Our target is PrtN, a pyocin activator protein from Gammaproteobacteria: MLARDLLYRYGPLLGQDELWRALGYMSLDGLRQAQARGTVPVHVFSLEKRRGKFALSRDVAHWLASQFLAPDQAVPT

Our starting binder is an antibody Fv, numbered sequentially along each chain: VH: EVQLVESGGGLVQPKGSLKLSCATSGFYFYYNPMHWVRQAPGKDLEWVARINSKTNSYATYYAASVKDRITISRDDSQSMLYLEMNSLRSEDTAMYYCVRESIGIFQEIDFFWGQGTTLTVSS VL: EIQMTQTTSSLSASLGDRVTISCRASQDISNYLNWYQQQPDGAVKLLIYYASKLHSGVPSRFSGSGSGTDYSLTITNLEQEDIATYFCQQEGNKPDTFGGGTKLEIK

Predicted complex (target, then binder):
């Protein structure tokens, strides 16, 4: 459900301002600090010939869902 | 509820080996960096090792005092954290705590501690 | 690595008192400073993170302050359950390091 909404709004990738906002950081610098500390909850990657950092919309949605649901109620995938 | 239950402690002779376990439940273990922290009797807390999540390449970091003798590992499918210790010394005698690191969606930090398991290295 | 110093190893106070526990880092840790409470039975819980932020479920009579190298934990209206050892920990530079602890006793 949440993954479908993110995919519909943003497509399969979240980048730039959409990424750190969706992960709950206050700024791009907040995301950068979390990367340096190794606390970003999803895989963040670069794309060849594209600027900035990206994550899969499904990974962000899955992580967000995990913050509100007990493990025995987790959405699979 | 979040639970971290350490086990595998006990009495070991010098130069022996031991593997500590931490069984976790009540949260999505997959997302969390995990730590081992120890406290020798009457001494300061000493950070021992950290292992990151799969999304951060399971990156590990060890205290200098234990590097090359200790391996931290995790099994995400069983929600288990491990600490394998070799070439044990008397100074490794301590209570060993499993600790969960997390950051919530409002950037609140949590370090949740288990109750600990005792390792005694007899001479 | 960064050395964390708690110069007071034990402290006696009365119920209802205000106490302050100090922690000093050997170099700037940019507020990456946590406070923990360790019960006599060994159980440990987080009180304060990022120098001054109160962890969820911790009574508001606990507070943290400081910056740079100098940090403090303040407990007001001291209660019986506050009998514990209090540790600071920095996470501004690896490896994470702990202070030596301050044991709080009620007179």
């Amino acid at each position: 459900m949440l993954a479908r909404d993110l995919l519909y709004r943003y497509g399969p990738l979240l980048g730039q301002d959409e990424l750190w906002r969706a992960l709950g950081y206050m700024s791009l610098d907040g995301l950068r600090q979390a990367q340096a500390r190794g606390t970003v909850p999803v895989h963040v990657f670069s794309l060849e010939k594209r600027r900035g950092k990206f994550a899969l919309s499904r990974d962000v949605a899955h992580w967000l869902a995990s913050q509100f649901l007990a493990p025995d109620q987790a959405v699979p995938t | 509820e979040v639970q971290l239950v350490e086990s595998g402690g006990g009495l070991v002779q010098p130069k022996g080996s031991l593997k500590l376990s931490c069984a976790t439940s009540g949260f999505y273990f997959y997302y969390n960096p995990m730590h081992w922290v120890r406290q020798a009797p009457g001494k300061d807390l000493e950070w021992v090792a950290r292992i990151n999540s799969k999304t951060n390449s399971y990156a590990t970091y060890y205290a200098a005092s234990v590097k090359d003798r200790i391996t931290i590992s995790r099994d995400d499918s069983q929600s288990m954290l491990y600490l394998e210790m070799n070439s044990l010394r008397s100074e490794d005698t301590a209570m060993y705590y499993c600790v969960r690191e997390s950051i919530g969606i409002f950037q609140e930090i949590d370090f949740f501690w288990g109750q600990g398991t005792t390792l005694t290295v007899s001479s | 690595e960064i050395q964390m110093t708690q110069t007071t190893s034990s402290l006696s106070a009365s119920l209802g008192d205000r106490v302050t526990i100090s922690c000093r880092a050997s170099q700037d840790i940019s507020n990456y400073l946590n406070w923990y409470q360790q019960q006599p039975d060994g159980a440990v819980k987080l009180l304060i993170y990022y120098a001054s932020k109160l962890h969820s479920g911790v009574p508001s009579r606990f507070s943290g302050s400081g910056s740079g190298t100098d940090y403090s934990l303040t407990i007001t209206n001291l209660e019986q359950e506050d009998i514990a050892t209090y540790f600071c920990q920095q996470e501004g530079n690896k490896p994470d390091t702990f202070g030596g602890g301050t044991k709080l006793e009620i007179k």

The site combines a loop around target Y25, a stretch from Q33 to H43, and the helix carrying W63 with the loop that follows it. The structures and outcomes you'll see all come from prediction, with nothing measured. We compare each mutant with the best design so far, the template.

## Mutant 1

We begin with heavy-chain F to Q at position 27 and I to T at 105. F27 grazes target P71, while I105 rests against W63, Q67 and F68. Given these mutations, the binder is expected to bind no differently, so the template stays. The pose shifts, but T105 keeps the same partners, suggesting that this patch accepts a smaller side chain.

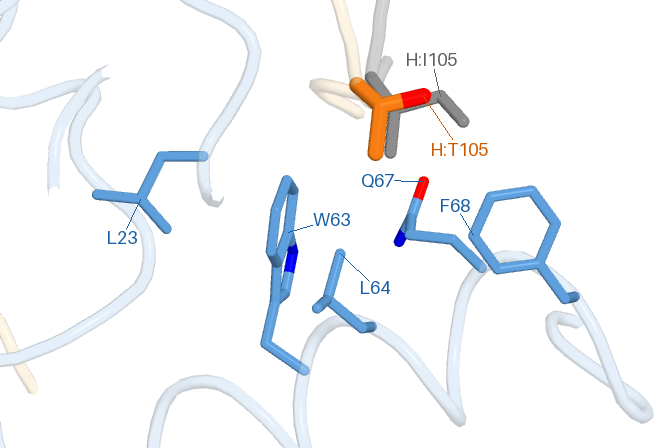
Heavy-chain I to T at 105 near target W63, Q67 and F68, with the old side chain gray, the new orange and the target blue. These views use one predicted model apiece and draw its polar contacts as dashes; the text goes by what most predictions agree on, which may be fewer bonds.

## Mutant 2

Next come heavy-chain Y to G at position 28 and N to Y at 56. Y28 lies against target S66, A70 and P71; N56 touches G38 and hydrogen-bonds to V40's backbone. Predicted binding is preserved, and we keep the template. G28 loses its hold, while Y56 retains both contacts. In the shifted pose, heavy-chain E101 forms a salt bridge with target R37, perhaps compensating.

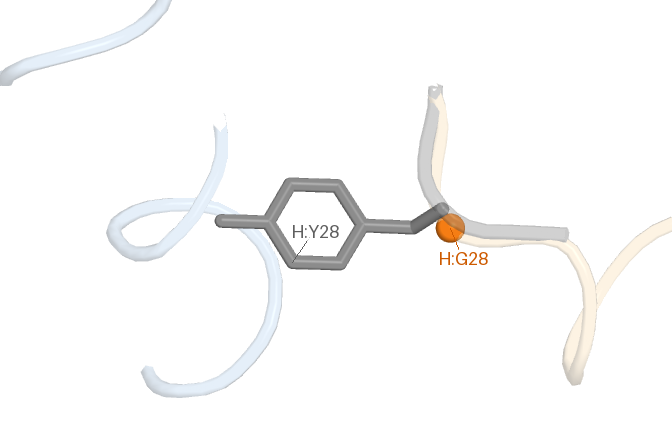
Heavy-chain Y to G at 28, with the old binder overlaid on the new pose.

## Mutant 3

Now take heavy-chain Y to F at position 28, where the tyrosine hydrogen-bonds to target A70's backbone. My read: no real difference in predicted affinity, so no new template. F28 loses that bond but keeps the packing and adds L69 and A74. The hydroxyl looks dispensable.

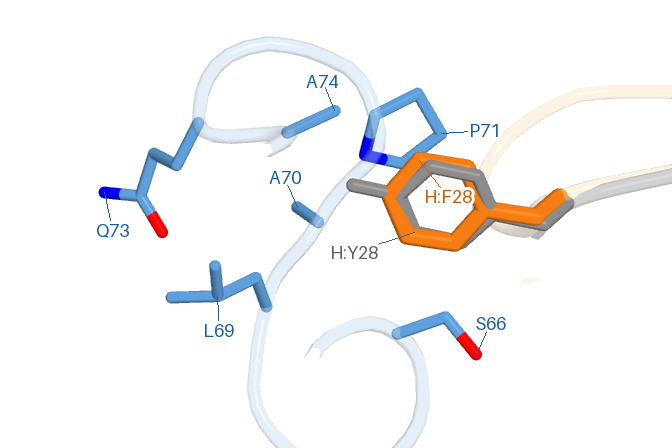
Heavy-chain Y to F at 28, beside target S66, A70 and P71.

## Mutant 4

Here we have heavy-chain Q to E at position 107 and light-chain N to I at 93. Q107 touches target Y25 and hydrogen-bonds to G24's backbone; N93 has no stable partner. This mutant is predicted to bind better, and it becomes the template.

E107 lies against Y25 and M26 and bonds to M26's backbone, while heavy-chain F106 gains a backbone bond to G24. A carboxylate is a good acceptor for a backbone NH, which may secure this loop. I93 stays unengaged, though we can't separate the two effects.

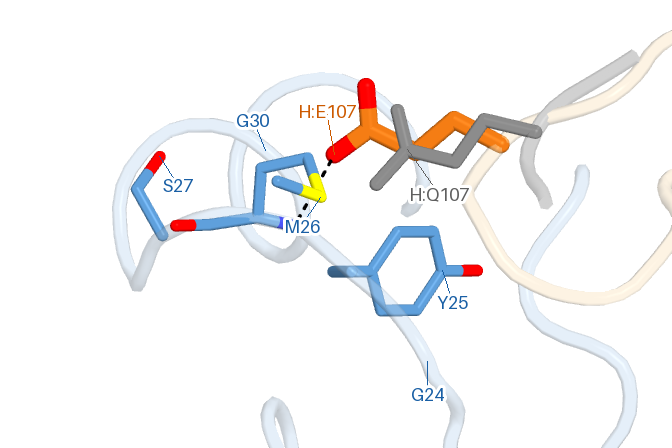
Heavy-chain Q to E at 107, beside target G24, Y25 and M26.

## Mutant 5

Consider heavy-chain F to H at position 27 and Y to I at 28. F27 brushes target P71, and Y28 covers S66, P71 and V75. Modelled binding is essentially unchanged, as is our template. I28 holds only P71, but H27 hydrogen-bonds to the backbone of S66, L69 and A70, apparently taking over from its neighbor.

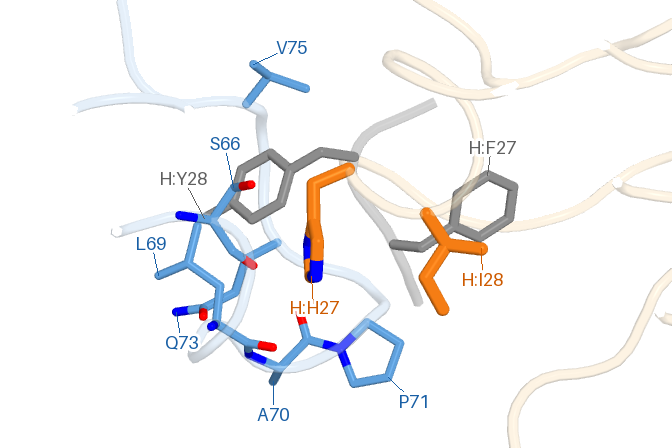
Heavy-chain F to H at 27 and Y to I at 28, near target S66 and P71.

## Mutant 6

This pair is heavy-chain Y to D at position 31 and G to D at 104. Y31 leans on target W63 and S66; G104 skims W63 and Q67. My read: a large loss in computed affinity, so we discard both. No reliable pose emerges. Placing negative charges beside a tryptophan could be costly, but that is conjecture.

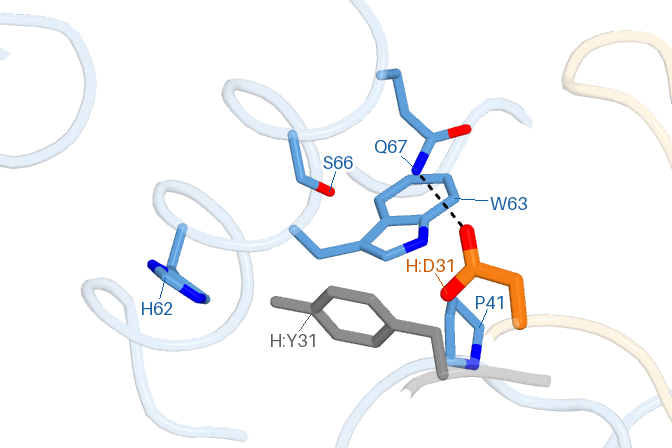
Heavy-chain Y to D at 31, with target W63 and S66.

## Mutant 7

Now heavy-chain T to A at position 55, where the threonine sits against target V42 and H43. With alanine, the binder is expected to bind better, and we carry it forward. A55 still touches V42, and its backbone hydrogen-bonds to H43. The smaller side chain may let the loop settle more comfortably. The salt bridge from heavy-chain E101 to target R37 disappears, so it seems optional.

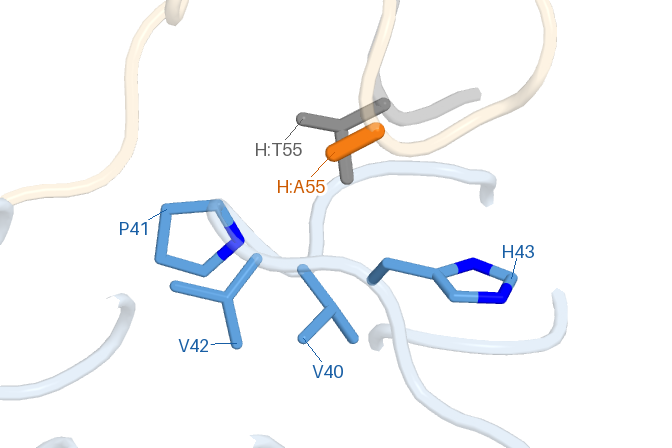
Heavy-chain T to A at 55, beside target V42 and H43.

## Mutant 8

Next are heavy-chain Y to W at position 28 and Y to T at 31. Y28 meets target S66, A70 and P71; Y31 meets P41, W63 and S66 and hydrogen-bonds to W63's backbone. Predicted binding is badly impaired, and the template stands. W28 remains well engaged, whereas T31 only touches W63. I suspect position 31, since 28 has tolerated several replacements.

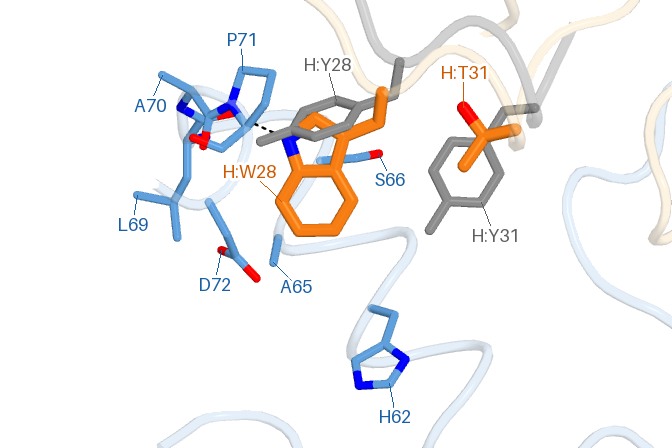
Heavy-chain Y to W at 28 and Y to T at 31, near target S66 and P71.

## Mutant 9

Take heavy-chain Y to S at position 31, the tyrosine against target W63, with F to W at 106, whose backbone bonds to target G24. Here I see a steep drop in modelled affinity, so neither is kept. W106 retains its bond and adds M26, but S31 scarcely reaches W63. A hydroxyl without the ring probably cannot span the gap.

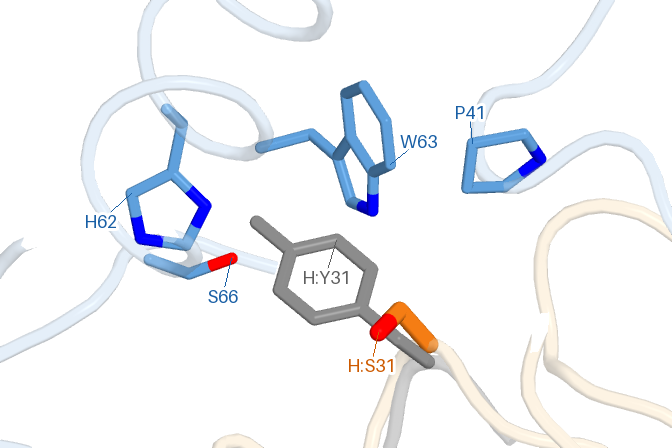
Heavy-chain Y to S at 31, with target P41, W63 and S66.

## Mutant 10

We turn to heavy-chain E to R at position 101 and I to L at 105. E101 grazes target T39, and I105 contacts W63, Q67 and F68. The binder is predicted to bind better with this pair, which enters the template.

R101 packs against T39, despite lying near the target's positive R37. L105 keeps W63 and Q67, and heavy-chain I103 now reaches P41. Closer packing may outweigh the repulsion, though neither mutation can claim the credit alone.

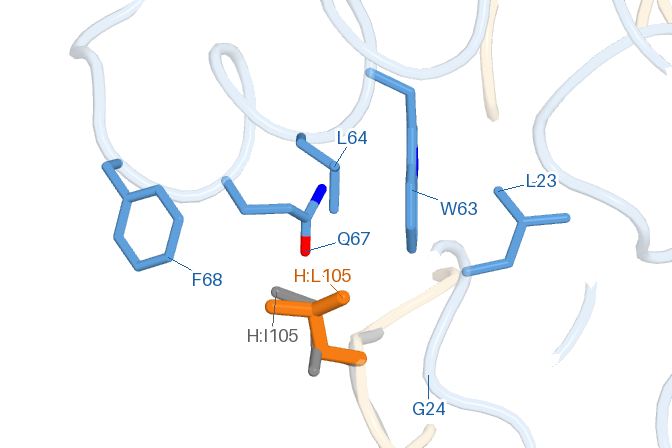
Heavy-chain I to L at 105, among target W63, Q67 and F68.

## Mutant 11

Now heavy-chain E to V at position 107 and light-chain Y to K at 32. E107 holds target Y25 and M26's backbone; Y32 lies against Q33 and R37. Computed binding is severely impaired, and we leave both behind. V107, with no polar group, loses the loop. K32 hydrogen-bonds to Q33 but trades ring packing for another positive charge near R37. Either could explain the loss.

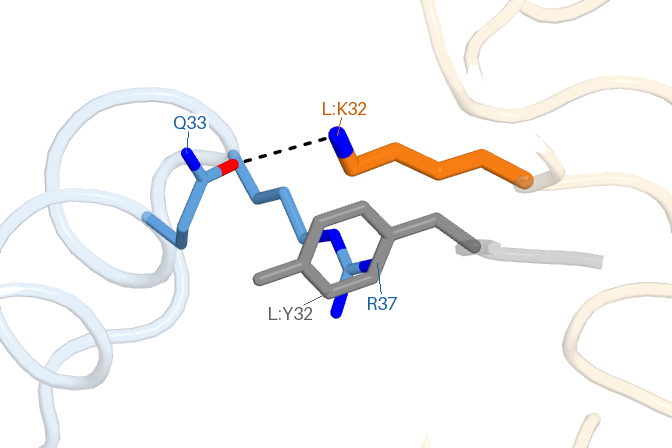
Light-chain Y to K at 32, beside target Q33 and R37.

## Mutant 12

Here are heavy-chain Y to V at position 28 and N to I at 56. Y28 rests on target S66, A70 and P71; N56 hydrogen-bonds to the backbone of G38 and V40. My read: the predicted affinity is much weaker, so the template stays. There is no trustworthy pose to inspect. Isoleucine lacks the hydrogen-bonding group that asparagine and tyrosine offer at 56, which may matter.

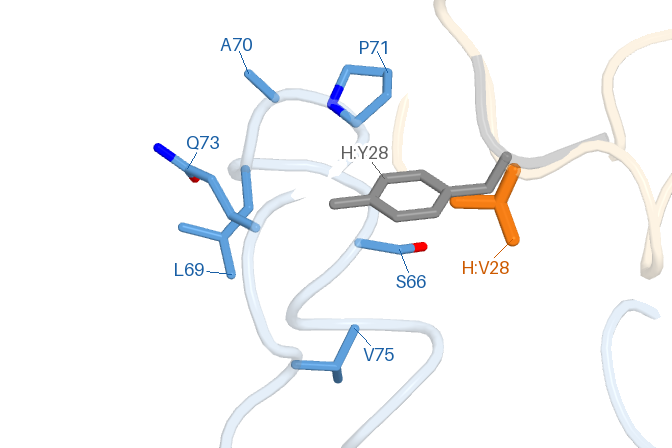
Heavy-chain Y to V at 28, overlaid on the earlier pose near target S66 and P71.

## Mutant 13

Next, heavy-chain I to V at position 103 and light-chain P to S at 95. I103 touches target T39 and P41, while P95 makes no lasting contact. This mutant is expected to bind better, and we adopt it.

V103 keeps only P41, and S95 remains free. Light-chain I93 now packs against target A36 and R37, while heavy-chain R50 loses its bonds to the target backbone. Removing proline might let the light-chain loop adjust, but the contacts don't settle the cause.

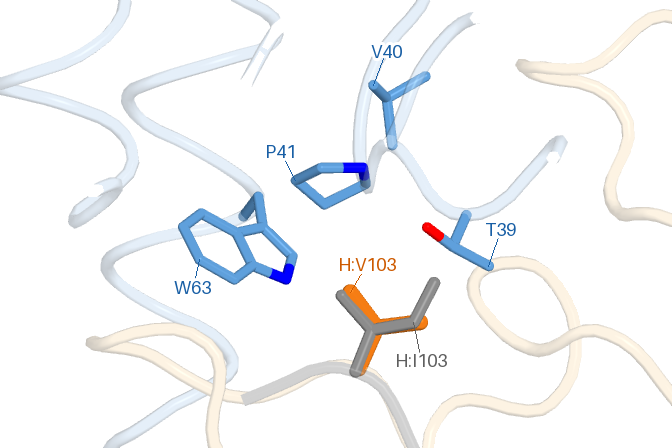
Heavy-chain I to V at 103, near target T39 and P41.

## Mutant 14

Consider heavy-chain Y to F at position 28 and N to A at 32. Y28 covers target S66 and L69 through P71, bonding to L69's backbone; N32 has no regular partner. Predicted binding is preserved, and the template is unchanged. F28 keeps the packing without the bond, and A32 stays uninvolved. Again, the hydroxyl seems unnecessary.

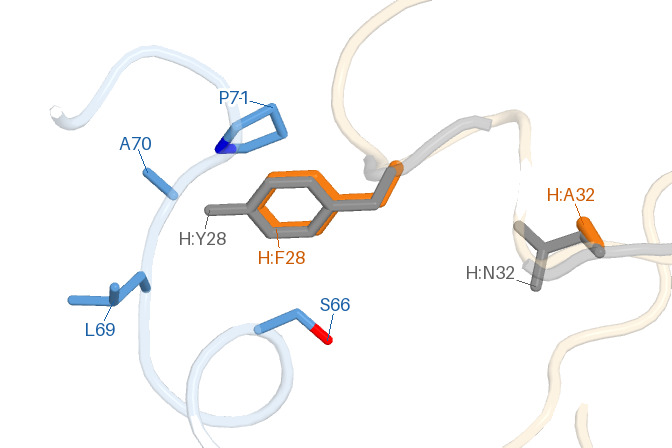
Heavy-chain Y to F at 28 and N to A at 32, with target S66, L69, A70 and P71.

## Mutant 15

Now heavy-chain Y to A at position 31 and N to R at 56. Y31 engages target W63 and S66, and N56 bonds to the backbone of G38 and V40. My read: a major loss in predicted affinity, so we keep neither. A31 only brushes P41 and W63. R56 still touches G38 and V40, but bonds to Q35's backbone instead. Losing the ring at 31 is a plausible cause, and the redirected bond may contribute.

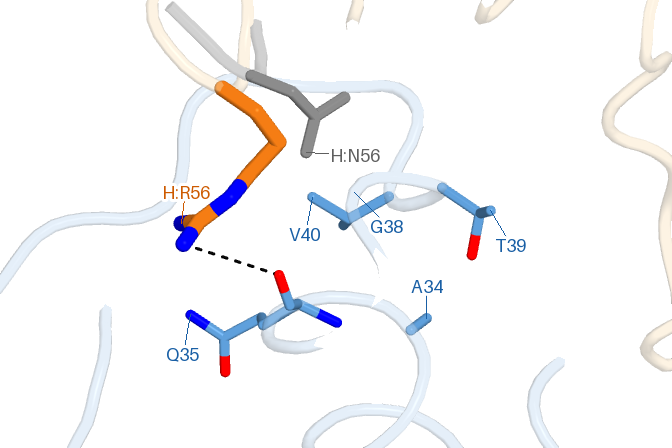
Heavy-chain N to R at 56, near target Q35, G38 and V40.

## What the target asks for

The best design is mutant 13: VH: EVQLVESGGGLVQPKGSLKLSCATSGFYFYYNPMHWVRQAPGKDLEWVARINSKANSYATYYAASVKDRITISRDDSQSMLYLEMNSLRSEDTAMYYCVRRSVGLFEEIDFFWGQGTTLTVSS VL: EIQMTQTTSSLSASLGDRVTISCRASQDISNYLNWYQQQPDGAVKLLIYYASKLHSGVPSRFSGSGSGTDYSLTITNLEQEDIATYFCQQEGIKSDTFGGGTKLEIK

It carries heavy-chain A55, R101, V103, L105 and E107, plus light-chain I93 and S95. Its modelled interface is confident, and it is predicted to bind far better than the starting antibody.

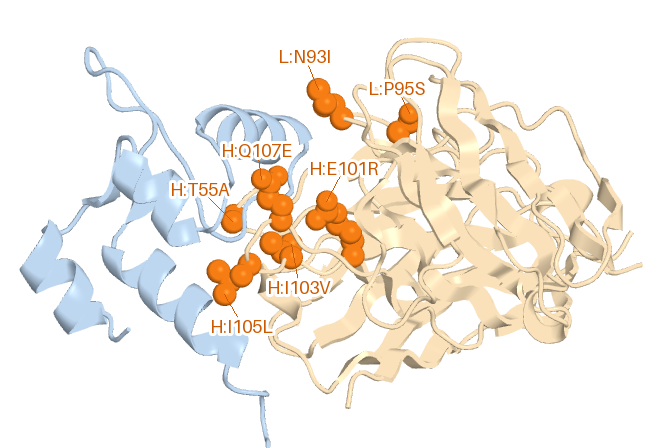
The final complex, target pale blue and binder pale orange, with side chains that differ from the start as orange spheres.

On the heavy chain, the predictions favor tyrosine at 31 against target W63 and S66. Every mutant replacing it fares far worse, though each carries a second mutation. They also favor a small residue at 55 beside target V42, a hydrogen-bonding group at 56 reaching V40's backbone, and glutamate at 107 for M26's backbone. Aliphatic side chains at 103 and 105 suit target P41 and W63, with arginine at 101 accommodated against T39. Positions 27 and 28 are more forgiving.

On the light chain, the favored arrangement surrounds target R37 with tyrosine at 32, the backbone of 91 and isoleucine at 93.

With the caution that paired mutations share the blame, the predictions argue against small side chains at heavy-chain 31, aspartate at 104, isoleucine or arginine at 56, valine at 107, and lysine at light-chain 32.